The target is MlaB, a STAS-domain protein from Piscirickettsiaceae and a component of the Mla ABC transporter, which maintains outer membrane lipid asymmetry.

Target sequence: MRSPRKTMASEPVRNQLAQVADRLYVSGPLTLETVPSLYAALQNLSPPLRRVDLQAVERVDSSALAWLLALCPLAGGGSPTFENPPENLRTLARLYELDFLRFSPSEPAS

The site is a largely helical surface where the target's L32, V35, P36, Y39, L65, A66, L69, Y96, L98 and F100 lie alongside the polar S62 and S63 and the acidic E33, D61 and E97. The first lead is a helical minibinder of 74 residues.

Starting sequence: MLSAEELIQILKIHLNMLRKNSKLLTKKQKYMLAGGGYLEAYQAAEGLSEEERKKVKEELDKEVEEYMEEIDAQ

Structure prediction before any mutation:
């Protein structure tokens, strides 16, 4: 049984990033509203990041592309492998001609 | 809802991400990504008053123009 109380004003912002070894799991929106905080959060990661799993990403806009670019220096050169991106993120990357971003091939449905 | 000041700061952060990664980007890609960030910040201002939207537009224009001058000088 618990009894601690906290003031109403101090609940922490939910973490959209989780790192396990050289793999980063990303969840939630990657939009103009969230990317600034996600950019600040990169300093808490431990390079190298070789794989970035985007399966839990909900919404994206062009800010997402800027954030994926900011991950590239953490890969130790080049681009990490971006896995399971939403289809519109692939489309945005193609529209902006960002072909150096490494997206893994789509996997077939079972 | 984002305030006018928050939207302006968001574009500044967006452009800083492009500056930090300038070696990865061509001039054309810098223009396109800066334009995308500008458009998204301006569209997010639709819920603000007309006075605030005018202020936002003026500041977003200034930030993008300064960035485009930087990349034109490279």
């Amino acid at each position: 049984m618990r009894s601690p109380r906290k003031t109403m004003a101090s609940e922490p912002v939910r973490n959209q990033l989780a790192q396990v070894a050289d793999r980063l799991y990303v969840s939630g929106p990657l939009t103009l509203e969230t990317v600034p905080s996600l950019y600040a959060a990169l300093q808490n990661l431990s390079p190298p990041l070789r794989r970035v799993d985007l399966q839990a990403v909900e919404r994206v806009d062009s800010s997402a592309l800027a954030w994926l670019l900011a991950l590239c220096p953490l890969a130790g050169g080049g681009s990490p492998t971006f896995e399971n991106p939403p289809e519109n993120l692939r489309t945005l990357a193609r529209l902006y001609e960002l072909d150096f971003l490494r997206f893994s091939p789509s996997e077939p449905a079972s | 809802m984002l305030s006018a000041e928050e939207l302006i700061q968001i574009l500044k952060i967006h452009l800083n991400m492009l500056r930090k990664n300038s070696k990865l980007l061509t001039k054309k890609q810098k223009y396109m990504l800066a334009g995308g960030g500008y458009l998204e910040a301006y569209q997010a201002a639709e819920g603000l008053s007309e006075e605030e939207r005018k202020k936002v537009k003026e500041e977003l224009d200034k930030e993008v123009e300064e960035y485009m001058e930087e990349i034109d000088a490279q």

All structures and binding outcomes here are computational predictions, with no experimental measurement behind them. Each mutant is built from the current lead and compared with it.

## Mutant 1: I10L, L24I, L33M, E40K

In the binder's first helix, I10 touches target L32 and P36, and L24 touches C72 and F100. In its second, L33 rests on target L65, Y96 and L98, while E40 hydrogen-bonds to S62 near the like-charged D61. With all four replaced, predicted binding is far weaker.

Binder M33 reaches additional residues and K40 forms a salt bridge with target D61, but the S62 hydrogen bonds and the C72 contact disappear. Those losses may outweigh the gains, though no substitution is isolated.

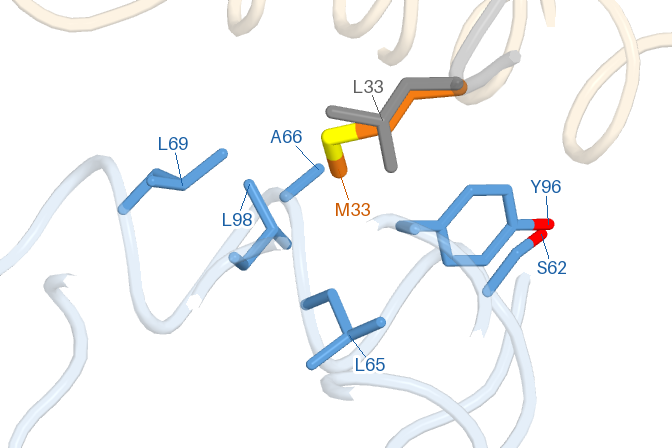
L33M near target L65, Y96 and L98, with the old side chain gray, the new one orange and target residues blue. These views use one predicted model apiece and draw its polar contacts as dashes; the text follows the consensus of the predictions, so the two can differ.

## Mutant 2: M17I

Binder M17, in the first helix, lies against target V35, Y39 and A66. Isoleucine is predicted to bind better, and this mutant becomes the current lead.

I17 keeps target Y39 and A66 and trades V35 for A70, while the backbone of binder G36 gains a hydrogen bond to S62. A branched, less flexible side chain probably suits this hydrophobic patch.

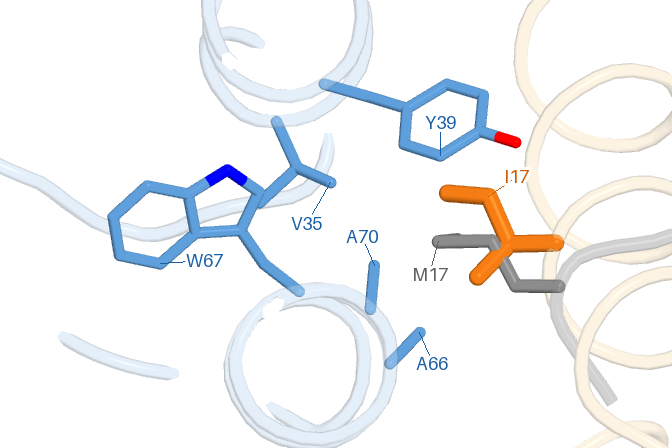
M17I among target V35, Y39, A66 and A70.

## Mutant 3: L33V, E52K

Binder L33 sits against target L65, Y96 and L98, whereas E52, in the third helix, has no lasting target contact. Predicted affinity is lower for the pair.

V33 no longer reaches target L65, and binder G36 loses its bond to S62. Since K52 also stays clear of the target, the shortened side chain at 33 is the likelier cause.

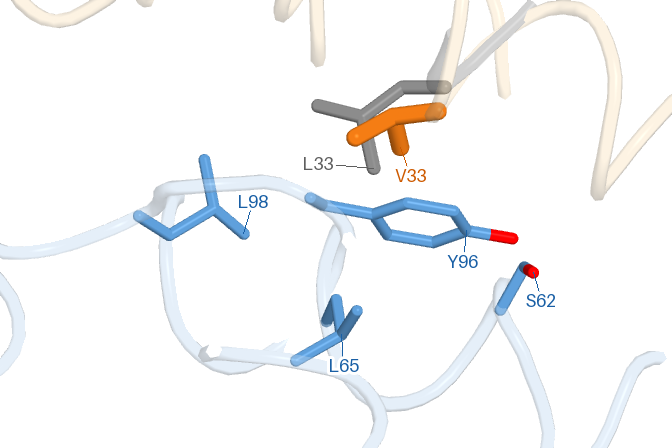
L33V beside target L65, Y96 and L98.

## Mutant 4: G36L, E40L

Both binder G36 and E40 hydrogen-bond to target S62 from the second helix, the glycine through its backbone. The double leucine mutant ranks far worse.

No reliable binding pose emerges. Leucine could crowd the space at 36, and at 40 it lacks a side-chain hydrogen-bonding group.

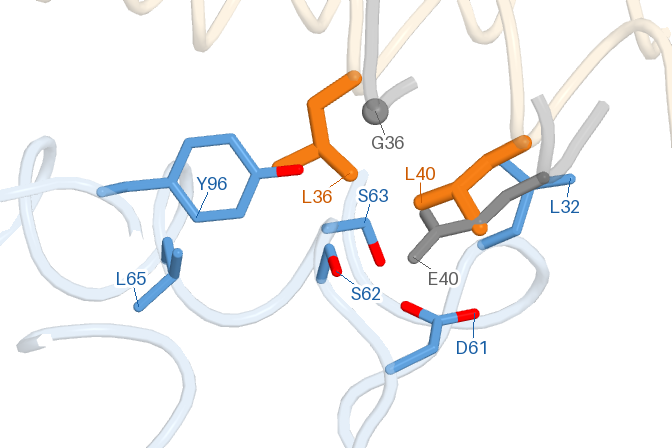
E40L and G36L near target D61, S62 and Y96.

## Mutant 5: I13L, E40D

Binder I13, in the first helix, contacts target P36, and E40 bonds to the side chain and backbone of S62. These substitutions are expected to enhance affinity, and both join the current lead.

L13 adds target Y39 to its packing. The shorter D40 preserves the S62 bonds, still near D61, although binder G36 loses its own. Broader hydrophobic contact with the polar anchor intact may explain the gain, but the two contributions cannot be separated.

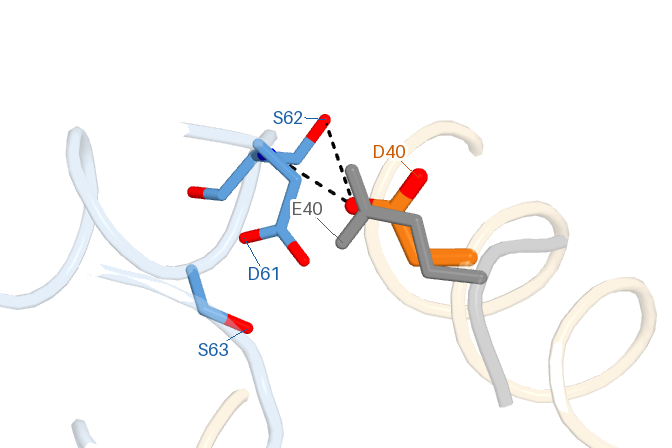
E40D next to target D61, S62 and S63.

## Mutant 6: G36A

Binder G36 now only grazes target S62 and Y96. With alanine, predicted binding is essentially unchanged, so the lead keeps glycine.

A36 touches target Y96 and makes a backbone hydrogen bond to S62, and binder D40 picks up L32. A methyl group apparently fits, but these extra contacts bring no clear benefit.

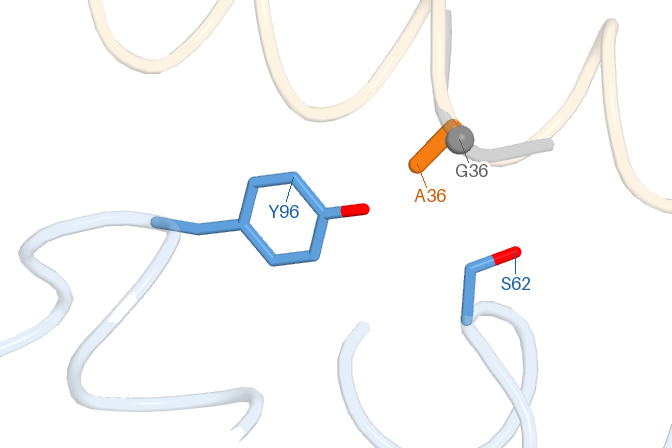
G36A beside target S62 and Y96.

## Mutant 7: G36Q

The same binder glycine, lightly touching target S62 and Y96, becomes glutamine. This is expected to reduce affinity sharply.

Q36 packs against both residues and hydrogen-bonds to Y96. However, binder L33 loses target L65, and D40 loses D61 and its bond to the S62 backbone. The larger side chain seems to make room for itself at its neighbours' expense.

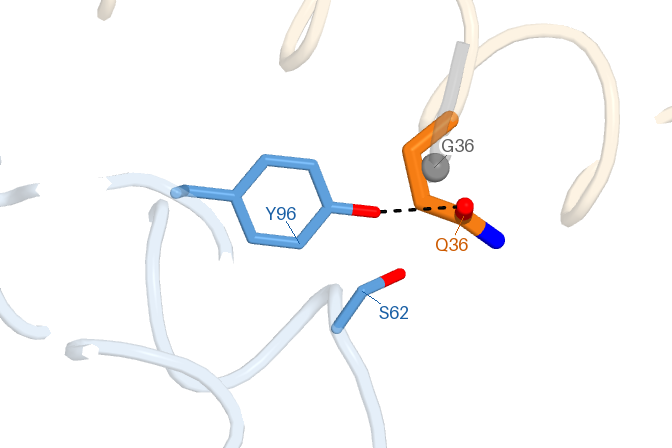
G36Q with target S62 and Y96.

## Mutant 8: M32K

Binder M32, in the second helix, leans on target Y96 and E97. The lysine mutant ranks about the same and is not carried forward.

K32 retains target Y96, forms a salt bridge with E97 and hydrogen-bonds to the L95 backbone. These bonds may only repay the cost of drawing a charge out of water.

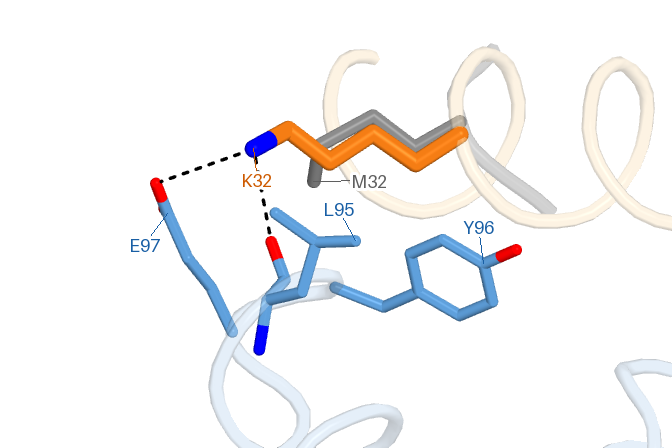
M32K near target L95, Y96 and E97.

## Mutant 9: L18I, K20R, Q29K, L33V

Binder L18 and K20 skim target L69 and Y39, respectively. Q29 bonds to the target's E97 backbone and touches L98, and L33 contacts L65, Y96 and L98. The combination is predicted to bind much worse.

Binder I18 slips out of contact, R20 remains peripheral, and K29 keeps the backbone bond while packing against E97. V33 again loses target L65, a plausible contributor, and new contacts elsewhere with A66 and S62 do not compensate.

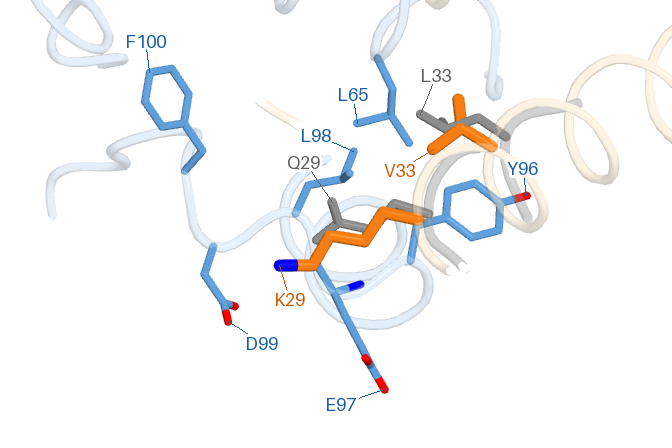
Q29K and L33V by target L65, Y96, E97 and L98.

## Mutant 10: I17V, L33K

Binder I17 covers target Y39 and A66, while L33 meets L65, Y96 and L98. Predicted affinity is much lower after these substitutions.

The complex has no dependable pose. A charge among hydrophobic residues at 33 is a likely problem, and trimming 17 may add to it.

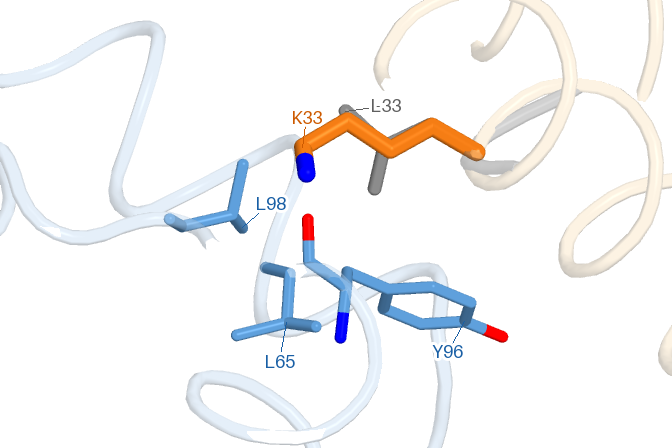
L33K, overlaid on the earlier design's pose, near target L65, Y96 and L98.

## Mutant 11: L2K, G36N

Near the binder's N-terminus, L2 contacts target L32 and E33, while G36 brushes S62 and Y96. This mutant ranks far worse.

K2 keeps target E33 but loses L32, and N36 hydrogen-bonds to both S62 and Y96. As with glutamine, new bonds at 36 may not offset added bulk, although the lost leucine could also matter.

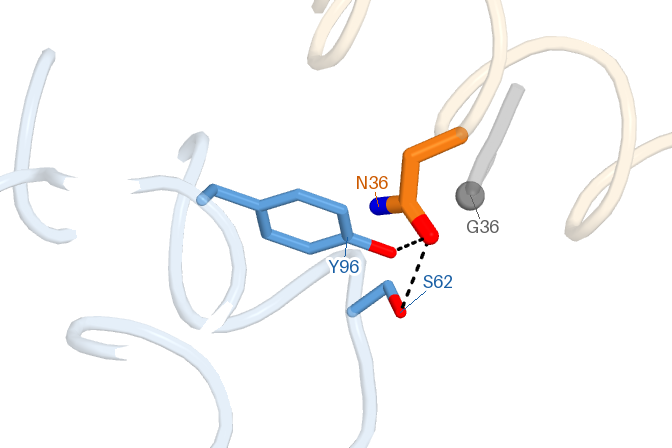
G36N alongside target S62 and Y96.

## Mutant 12: L13F, N21G, L25F, L33F

Binder L13 touches target P36 and Y39, N21 touches L69, loop residue L25 touches L69 and F100, and L33 touches L65, Y96 and L98. Predicted binding becomes far weaker.

No trustworthy pose is found. Three aromatic rings may overfill the interface, and glycine could loosen the first helix.

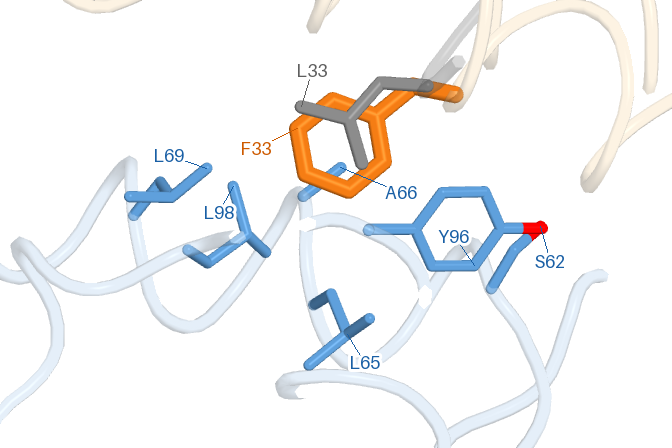
L33F amid target L65, L69, Y96 and L98.

## Mutant 13: I17K

Binder I17 rests on target Y39 and A66. Lysine here is predicted to bind far worse.

K17 holds only target Y39. Further along the helix, binder N21 loses L69 and L24 loses C72, while D40 gains contacts with L32 and S63. The charge probably unsettles packing on a patch that accommodates methionine or isoleucine.

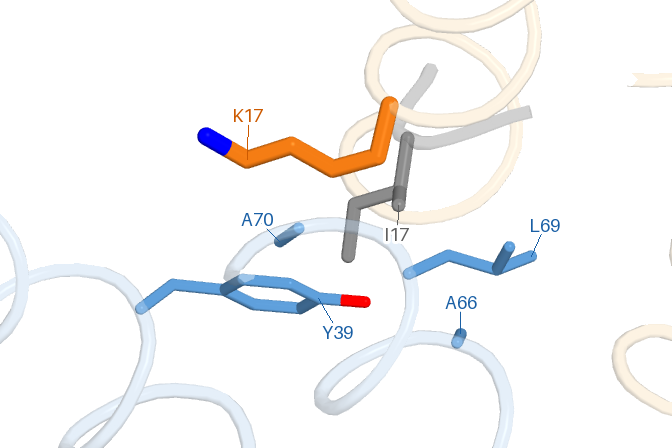
I17K facing target Y39, A66, L69 and A70.

## Mutant 14: L33K, A44V

Binder L33 nestles against target L65, Y96 and L98, and A44, later in the same helix, scarcely reaches L32. Together the substitutions are expected to reduce affinity greatly.

As in mutant 10, the pose is too uncertain to interpret. Their shared lysine suggests that position 33 tolerates charge poorly, though it is never tested alone.

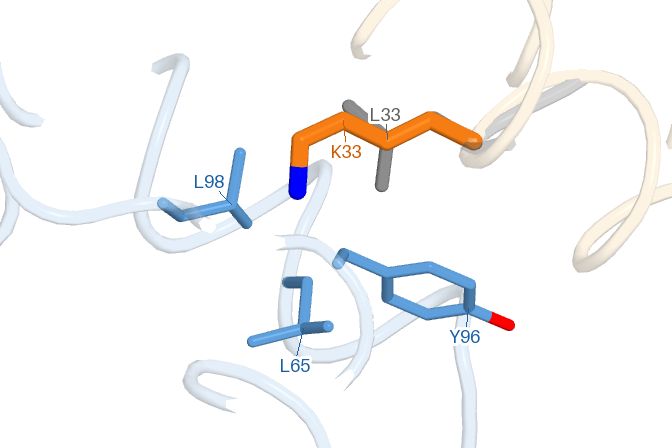
L33K, superimposed on the earlier design's pose, beside target L65, Y96 and L98.

## Mutant 15: I17M, G36A, D40E, K55R

Binder I17 contacts target Y39 and A66, G36 grazes S62 and Y96, D40 bonds to S62, and K55 has no stable contact. The mutant ranks much worse than the current lead.

Binder M17 regains target V35, A36 repeats its earlier contacts, E40 keeps the S62 bonds, and R55 stays away. The contacts do not explain the drop, but undoing M17I, which helped on its own, probably contributes.

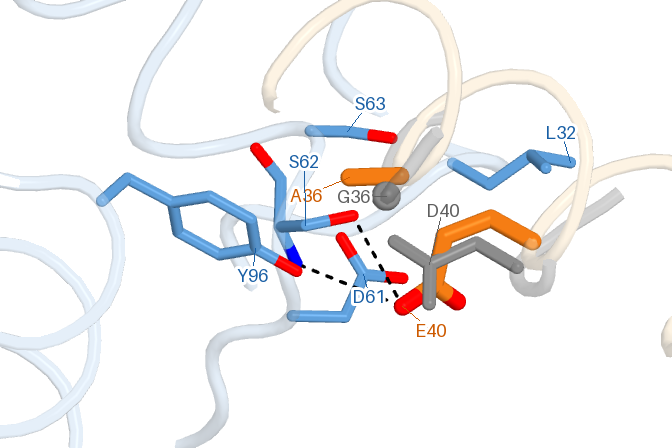
D40E and G36A around target D61, S62 and Y96.

## Mutant 16: E6F, M32F

Binder E6 makes no persistent target contact, while M32 lies on target Y96 and E97. With phenylalanine at both positions, predicted affinity is far lower.

F6 only brushes target E33, and F32 keeps methionine's partners. Despite some gains elsewhere, binder I10 loses P36 and L24 loses C72, suggesting that the rings shift how the first helix sits.

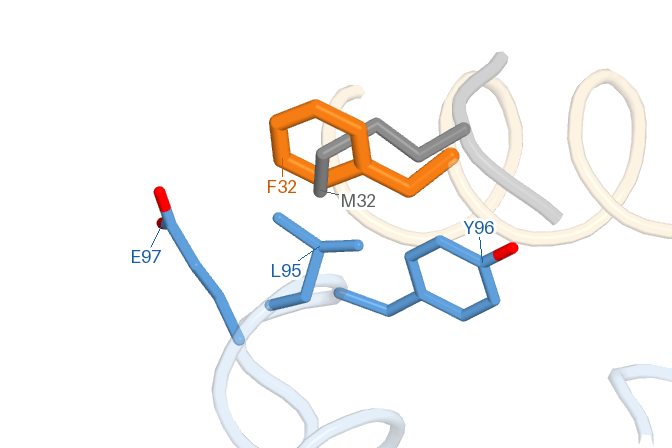
M32F next to target L95, Y96 and E97.

## Mutant 17: L2M, I17V, L24F, Q29V

Binder L2 touches target L32 and E33, I17 touches Y39 and A66, L24 touches L69, C72 and F100, and Q29 bonds to the E97 backbone. Predicted binding is much weaker.

V17 keeps its partners, but M2 loses target L32, F24 retains only F100, and V29 cannot make the hydrogen bond. Binder L25 also loses F100. These scattered losses probably add up.

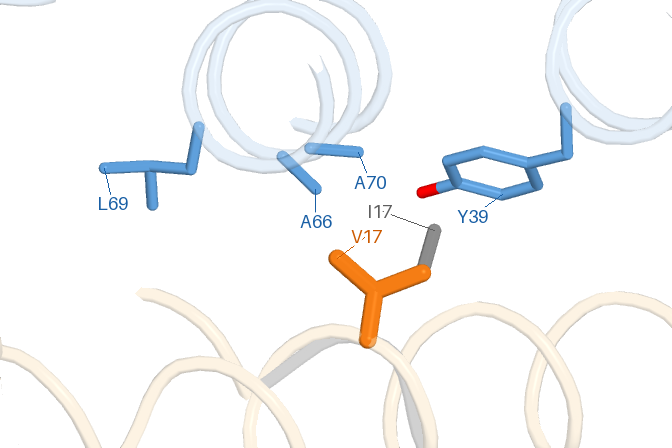
I17V near target Y39, A66, L69 and A70.

## Mutant 18: I10T, K28R, G37V, M68Y

Binder I10 contacts target L32 and P36, K28 forms a salt bridge with E97, G37 just reaches S62, and M68 has no steady contact. Predicted binding is stronger, and all four substitutions enter the current lead.

T10 keeps isoleucine's partners, R28 adds packing to the salt bridge, and V37 settles against target S62, while Y68 stays off the interface. Binder H14 now contacts target V35 and hydrogen-bonds to S63, although L24 loses C72. A closer fit around the serines may help, but no single substitution can be credited.

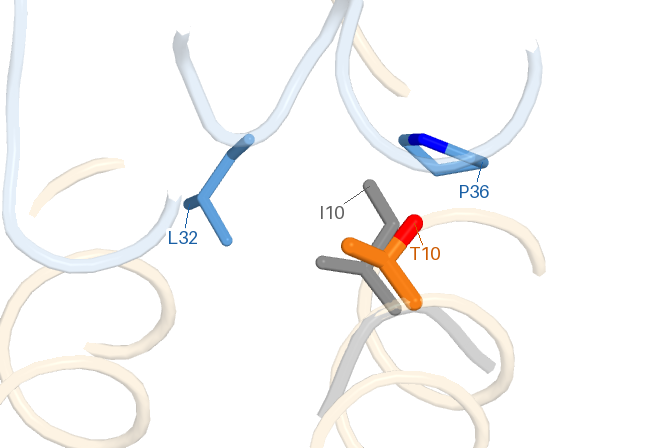
I10T beside target L32 and P36.

## What the predictions favor

Mutant 18 is the best design overall and ranks far better than the start, with a confidently predicted interface. It carries I10T, I13L, M17I, K28R, G37V, E40D and M68Y.

Final sequence: MLSAEELIQTLKLHLNILRKNSKLLTKRQKYMLAGGVYLDAYQAAEGLSEEERKKVKEELDKEVEEYYEEIDAQ

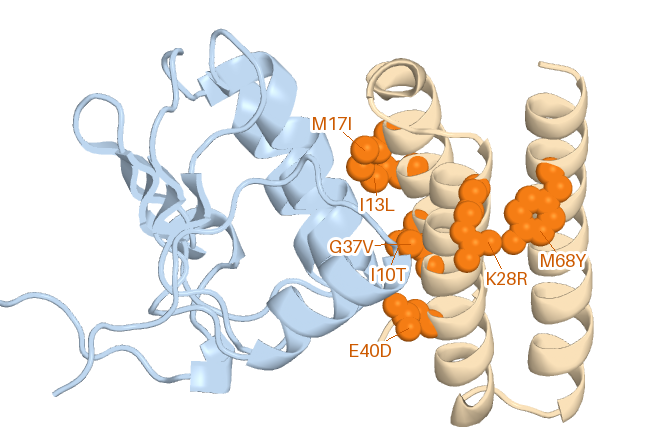
The final complex, with the target pale blue, the binder pale orange and side chains that differ from the start as orange spheres.

The predictions favor medium-sized aliphatic side chains over the target's hydrophobic surface: binder L13 on P36 and Y39, I17 on Y39 and A66, L24 and L25 on L69 and F100, and L33 by Y96. Isoleucine at 17 is the best-isolated gain. Every mutant replacing L33 ranks worse, though always with other substitutions present.

Around this core, the favored design offers polar partners: binder D40 for the target's S62 backbone, H14 for S63, Q29 for the E97 backbone and R28 for the E97 charge. Binder position 36 does best with glycine or alanine, whereas 37 accepts valine and 32 takes methionine or lysine.

The predictions argue against lysine at 17 and probably 33, against anything larger than alanine at 36 and, more tentatively, against adding phenylalanines or giving up the hydrogen bonds at 29 and 40. A new salt bridge or hydrogen bond does not by itself raise predicted affinity, so each substitution is best judged by what happens to the surrounding contacts too.